A phenylalanine on a helix near the N terminus was the landmark of this site on the head-to-tail stopper, sitting in a hydrophobic patch bordered by arginines and a lysine.

Target sequence: MSMIDRFFVWPIIVERHLGGNARGKSFAVPDTSLKAKVTIGRELITDADGREVVTTARISLPVGTPRIPAESLVTLPDRFGGSKVRVVAEAVRDSGRPALPKFYRLDLS

Starting minibinder, 71 residues: DRLRRAVEEGAEIFEAYRRSPEAVARFGFELVPGGSPPQQIVDFVGRRFGLSDADRRALYELSEIMAPDDQ

This is the structural model for those sequences.
């Protein structure tokens, strides 16, 4: 448990993307076990296809969190609008310094 | 090591700040009105522990997690 874990307090619901076909996308059973730090704000990013996307939020989670790939859905708490948002990008944030904790970041649209 | 202590003290200052802006005084500084509280806290611990510019930037990234919740 890292020293920043005490800041991951907001429950979220995650439906991990499993794949897509002509009938639509499929998702795993909702995971309700996760807590995050939620930051609301617009940010312009470039997605994997080279298209610019304005994200509306980002969340931070413990580094050991099971992967939440792009296209997964995240339901934010009501105080943040309660919206179901799409994962645009995921990354482990690692400064490379042993003294600094790592964390798992999701950009949401 | 200096960076670990800076992160630990920074986290304590952010927790105190969540309770009230005045609570940070016990760490030996006061927030200046009109400035960014997260930036001021990182600047303080950076000076206190002699952090490099690169380490201060890394600490500032973590401050998004440690800052008070949005809303």
């Amino acid at each position: 448990m890292s020293m920043i874990d005490r800041f991951f307090v907001w429950p979220i619901i995650v439906e991990r993307h499993l794949g897509g076909n002509a009938r639509g996308k499929s998702f795993a059973v909702p995971d309700t076990s996760l807590k995050a730090k939620v930051t609301i704000g617009r940010e312009l990013i470039t997605d994997a296809d080279g298209r610019e996307v304005v994200t509306t939020a980002r969340i931070s989670l413990p580094v050991g969190t099971p992967r939440i790939p792009a296209e997964s859905l995240v339901t934010l708490p009501d105080r943040f609008g309660g919206s179901k948002v799409r994962v645009v990008a995921e990354a482990v944030r690692d400064s490379g310094r042993p003294a600094l904790p790592k964390f798992y970041r999701l950009d949401l649209s | 090591d200096r960076l670990r202590r800076a992160v630990e003290e920074g986290a304590e200052i952010f927790e105190a700040y969540r309770r009230s802006p005045e609570a940070v005084a016990r760490f030996g500084f006061e927030l200046v009105p009109g400035g960014s509280p997260p930036q001021q806290i990182v600047d303080f611990v950076g000076r206190r522990f002699g952090l490099s510019d690169a380490d201060r930037r890394a600490l500032y990234e973590l401050s998004e997690i440690m800052a008070p919740d949005d809303q």

All structures and binding changes here were computed rather than measured, and reflect how a model judged each predicted interface.

That landmark, target Phe7, initially met Glu15 and Arg18 from binder helix 1, and Ile65 and Met66 from helix 4. Each variant was built on the best design up to that point, called the parent sequence.

## Variant 1: position 15

Taken on its own, glutamate 15 to phenylalanine appeared binding-neutral in the prediction. The ring still lay against target Arg6 and Phe7, but the salt bridge to Arg6 disappeared, and binder Ile65 lost touch with Phe7. Added hydrophobic surface may have just repaid those losses. The swap was not kept.

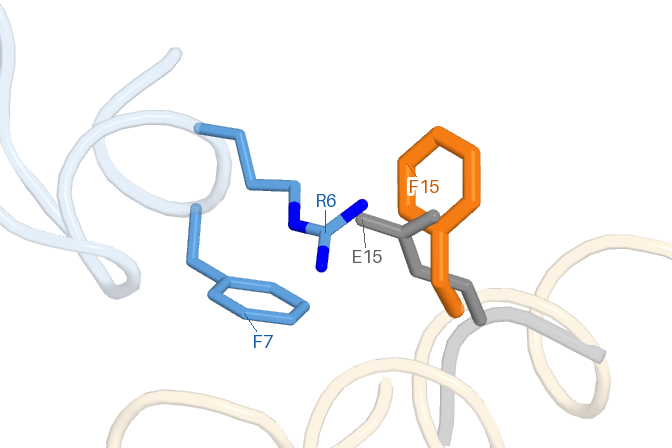
Glutamate 15 (gray) to phenylalanine (orange), with target Arg6 and Phe7 in blue. Each close-up shows one of several predicted models, with close polar atoms joined by dashes; only those that persist from model to model count as bonds in the text.

## Variant 2: positions 66 and 71

With methionine 66 to valine and glutamine 71 to serine, predicted binding trailed far behind that of the parent sequence. Binder Met66 had rested against target Phe7, while Gln71 in the tail only grazed target Arg79. The variant could not be placed reliably, leaving no new contacts to apportion blame. Both swaps were dropped.

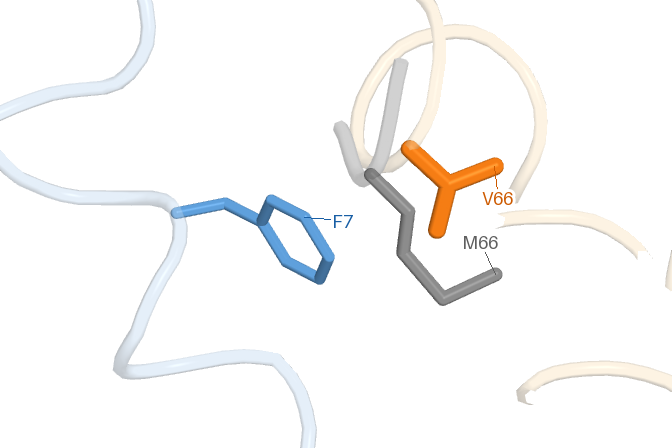
Methionine 66 to valine, beside target Phe7.

## Variant 3: position 67

Alanine 67 to isoleucine weakened predicted affinity. This loop residue kept its backbone hydrogen bond to target Lys37, and binder Asp69 reached target Phe80, but helix 4 lost contacts with target Thr39, Leu100 and Phe103. The bulkier side chain may have nudged the helix, so alanine stayed.

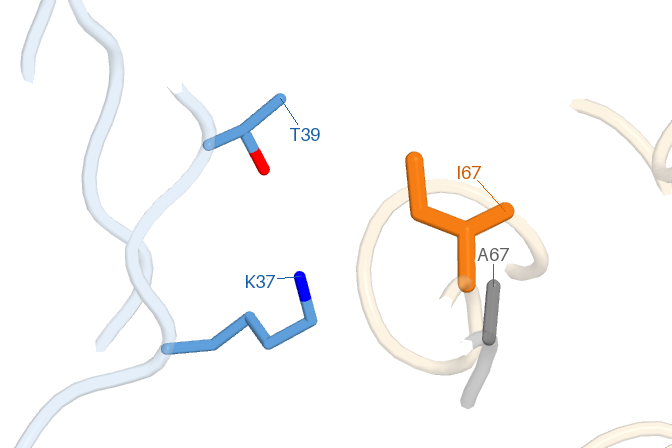
Alanine 67 to isoleucine, with target Lys37 and Thr39.

## Variant 4: positions 55 and 65

The variant combining aspartate 55 to valine and isoleucine 65 to valine was predicted to bind about as well as the parent sequence. Both swaps sat in helix 4. Val55 traded a salt bridge with target Arg97 for simple packing. Val65 retained target Ile4, Phe8 and Phe103 but no longer reached Phe7 or Ser60. The pair was not adopted.

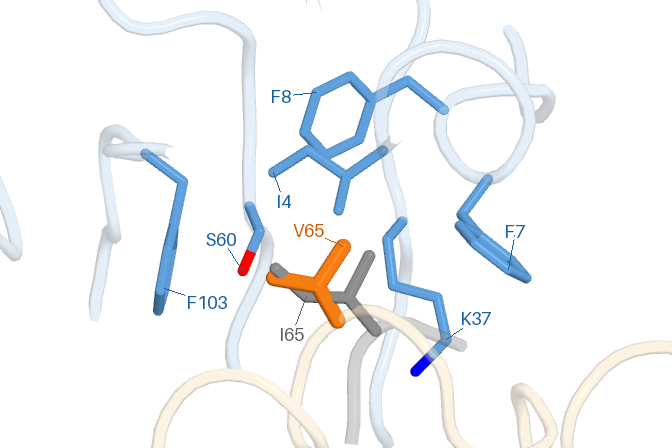
Isoleucine 65 to valine, among target Ile4, Phe7, Phe8, Ser60 and Phe103.

## Variant 5: position 65

On its own, isoleucine 65 to valine appeared to favor binding in the model, and it entered the parent sequence. Valine again nestled against target Ile4, Phe8 and Phe103, while binder Ala58 gained target Arg97 and binder Met66 gained Ile4. Some other contacts lapsed, but the smaller side chain perhaps let helix 4 seat better. By comparison, removing binder Asp55 had probably cancelled this benefit in variant 4.

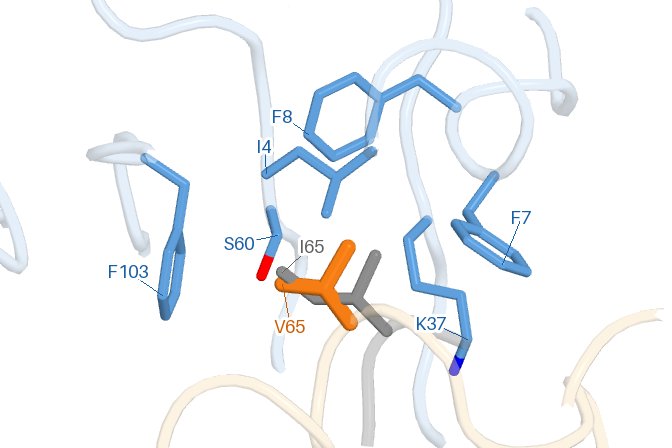
Isoleucine 65 to valine, with target Ile4, Phe7, Phe8 and Phe103 nearby.

## Variant 6: positions 3 and 65

With leucine 3 to phenylalanine and valine 65 to isoleucine, modelled binding fell far below that of the parent sequence, which was retained. No dependable arrangement of the complex emerged. Restoring isoleucine made this simply the starting design plus Phe3, so the ring was the likely cause of the collapse. Binder Leu3 had fitted against the target loop bearing Arg97, Ala99 and Leu100, which may not accommodate a rigid aromatic.

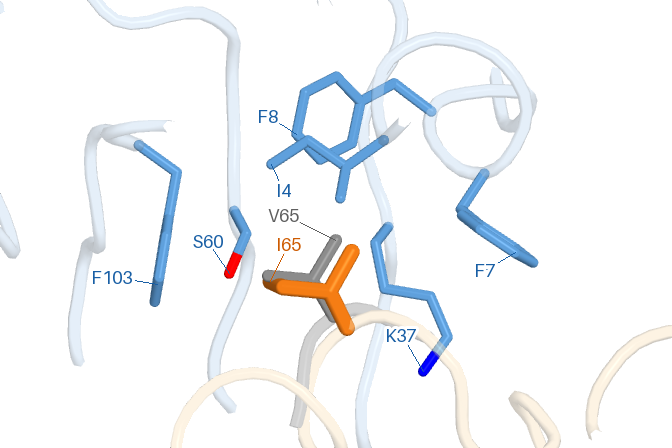
Valine 65 to isoleucine, near target Ile4, Phe7, Phe8 and Phe103.

## Variant 7: position 66

Methionine 66 to valine, this time alone, sharply weakened predicted affinity and was discarded. Methionine had spanned target Ile4 and Phe7, whereas the valine variant again had no trustworthy placement. Valine is shorter, branched near the backbone and less comfortable in helices, so it plausibly could not replace that flexible reach. This swap may also have sufficed to sink variant 2.

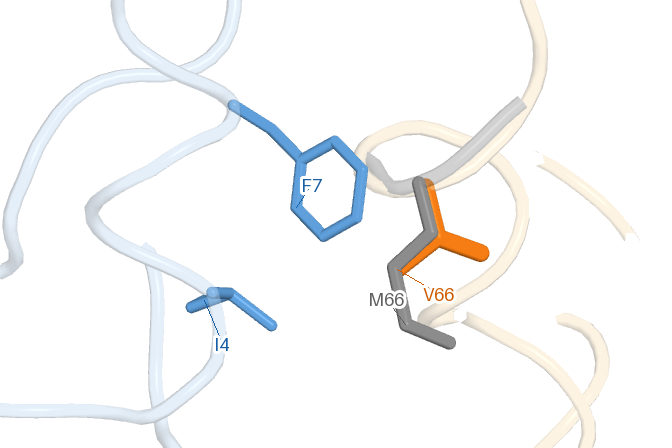
Methionine 66 to valine, next to target Ile4 and Phe7.

## Variant 8: positions 1 and 15

The variant carrying aspartate 1 to serine and glutamate 15 to leucine was predicted to bind tighter than the parent sequence, and replaced it. Binder position 1 only brushed target Ala99 either way. Leu15 exchanged the salt bridge with target Arg6 for packing against both Arg6 and Phe7. Leucine suits an aromatic ring and the aliphatic stem of an arginine, though neither swap was isolated, so the credit stayed shared.

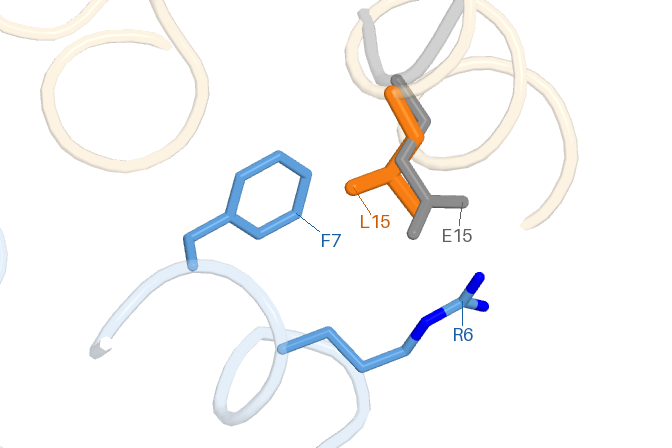
Glutamate 15 to leucine, alongside target Arg6 and Phe7.

## Variant 9: position 15

By itself, leucine 15 to tyrosine appeared neutral for computed binding. Tyrosine covered target Arg6 and Phe7 as leucine had, while binder Ala11 lost contact with Phe7. As in variant 1, a ring seemed tolerated here without adding anything, and leucine stayed.

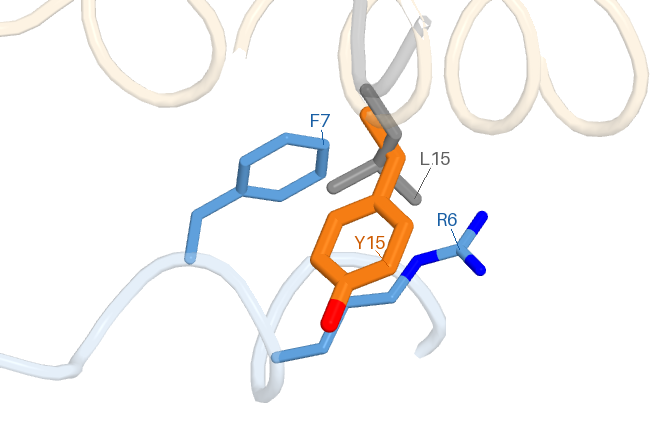
Leucine 15 to tyrosine, with target Arg6 and Phe7.

## Variant 10: positions 18 and 64

After arginine 18 to leucine and glutamate 64 to tryptophan, predicted binding lagged far behind that of the parent sequence. Binder Arg18 had skimmed target Phe7 and Val9, and leucine found no consistent partner. On helix 4, Glu64 had formed salt bridges with target Arg58 and Arg105; tryptophan instead leaned on Thr39 and Arg58. The binder shifted, and its Leu3 left the target loop. Lost charge pairing was a plausible cause, but the swaps were not separated, and neither was kept.

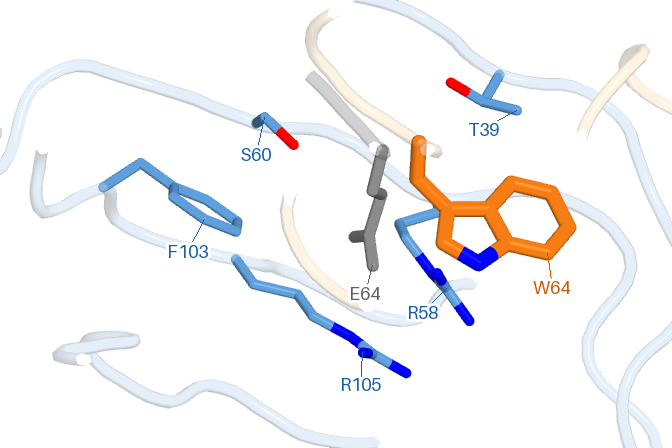
Glutamate 64 to tryptophan, among target Thr39, Arg58, Phe103 and Arg105.

## Variant 11: positions 61 and 67

Glutamate 61 to glutamine with alanine 67 to glycine improved predicted affinity, and both were carried forward. In helix 4, Gln61 gave up a salt bridge to target Arg93 but lay along Arg93, Ser95 and Phe103, hydrogen bonding to the Ser95 backbone. Unlike glutamate, glutamine can donate such a bond. Binder Glu64 took over the pairing with Arg93. Gly67 preserved the backbone bond to target Lys37 and may have relaxed the loop, so either swap could have contributed.

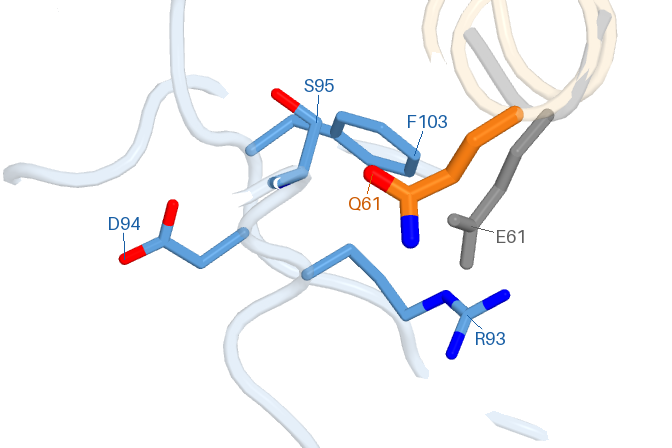
Glutamate 61 to glutamine, with target Arg93, Asp94, Ser95 and Phe103.

## Variant 12: positions 3 and 18

The variant with leucine 3 to glutamate and arginine 18 to histidine was expected to bind far more weakly than the parent sequence, and was set aside. Binder Leu3 had pressed against target Arg97 and Leu100, which glutamate hardly reached despite the nearby positive charge. His18 lost the arginine's contact with target Phe7, and binder Gln61 lost its bond to target Ser95. Poorer packing at either swapped position could have been responsible.

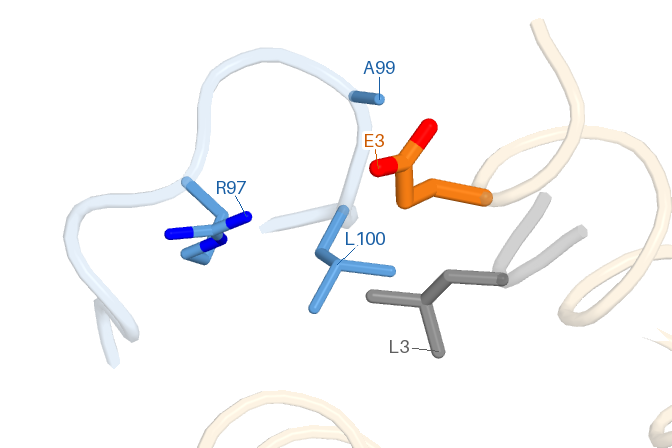
Leucine 3 to glutamate, by target Arg97, Ala99 and Leu100.

## Variant 13: position 39

Taken alone, glutamine 39 to glutamate appeared to make no difference to modelled binding and was not retained. Neither side chain at this helix 3 position held a lasting contact with the target, so the added charge presumably had no partner there.

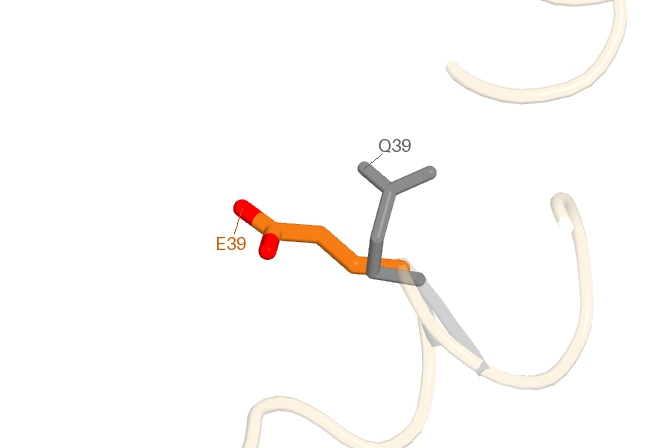
Glutamine 39 to glutamate, with no target residue close enough to draw.

## Variant 14: position 70

With aspartate 70 to asparagine, predicted binding resembled that of the parent sequence. This tail residue only grazed target Ile40 before and after, suggesting that its charge mattered little. Aspartate remained.

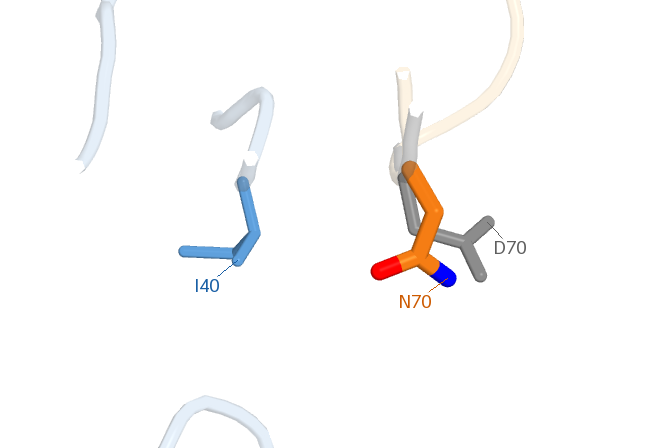
Aspartate 70 to asparagine, near target Ile40.

## Variant 15: position 7

Valine 7 to alanine improved computed affinity and was kept. This helix 1 residue let go of target Leu100 but stayed against Met3. Meanwhile, binder Leu3, Ala11 and Leu62 picked up target Ala99, Met3 and Ile4, respectively. Trimming the side chain probably let the surrounding surfaces close together.

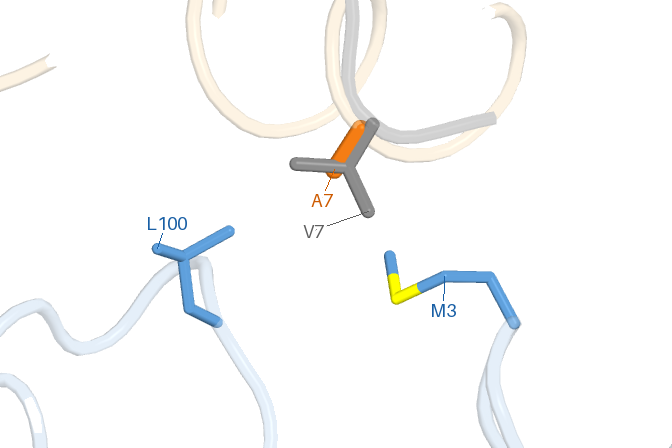
Valine 7 to alanine, with target Met3 and Leu100.

## Variant 16: position 65

The valine 65 to tyrosine variant was predicted to bind much more weakly than the parent sequence, so valine stayed. Valine had touched target Ile4, Phe7, Phe8 and Phe103, but tyrosine retained only Ile4 and Phe103. Helix 1 also lost contacts with target Met3 and Phe7. The large, polar-tipped ring probably did not fit, consistent with valine outperforming isoleucine.

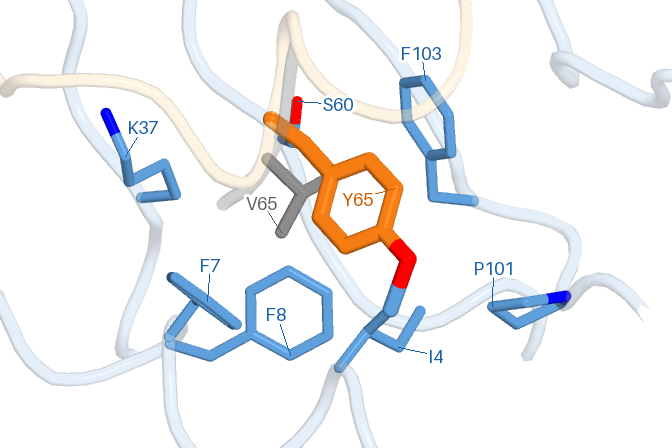
Valine 65 to tyrosine, among target Ile4, Phe7, Phe8 and Phe103.

## The resulting design

The best design was variant 15, with a confidently modelled interface and far better predicted binding than the start. Its new residues were Ser1, Ala7, Leu15, Gln61, Val65 and Gly67.

Final sequence: SRLRRAAEEGAEIFLAYRRSPEAVARFGFELVPGGSPPQQIVDFVGRRFGLSDADRRALYQLSEVMGPDDQ

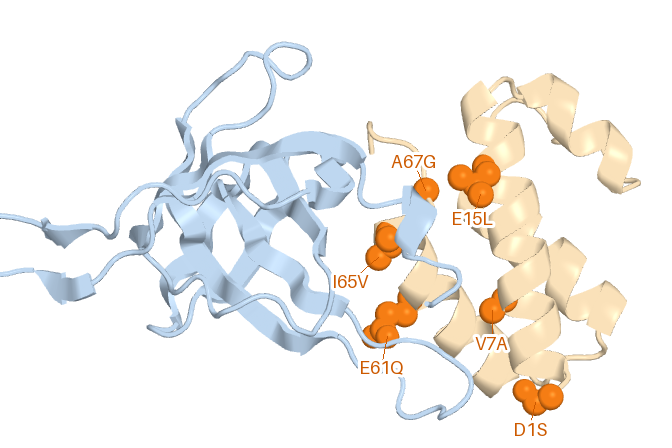
The final complex, with the target pale blue, the binder pale orange and side chains differing from the start as orange spheres.

The predictions favored a closely fitted hydrophobic center over target Met3, Ile4, Phe7, Phe8 and Phe103. On the binder, that meant small side chains at 7 and 65 and a long, flexible methionine at 66, supported by Leu62. Leucine suited position 3 against the target loop, while position 15 accepted leucine or an aromatic.

Around that center, the favored design paired binder Asp55 and Glu64 with target arginines, offered a neutral amide at 61 to the target backbone, and kept 67 small, although much of this evidence came from paired swaps. The predictions argued against aromatics at binder positions 3 and 65, valine at 66 and branched bulk at 67, and, more tentatively, against putting charge at 3 or replacing Arg18, Asp55 or Glu64.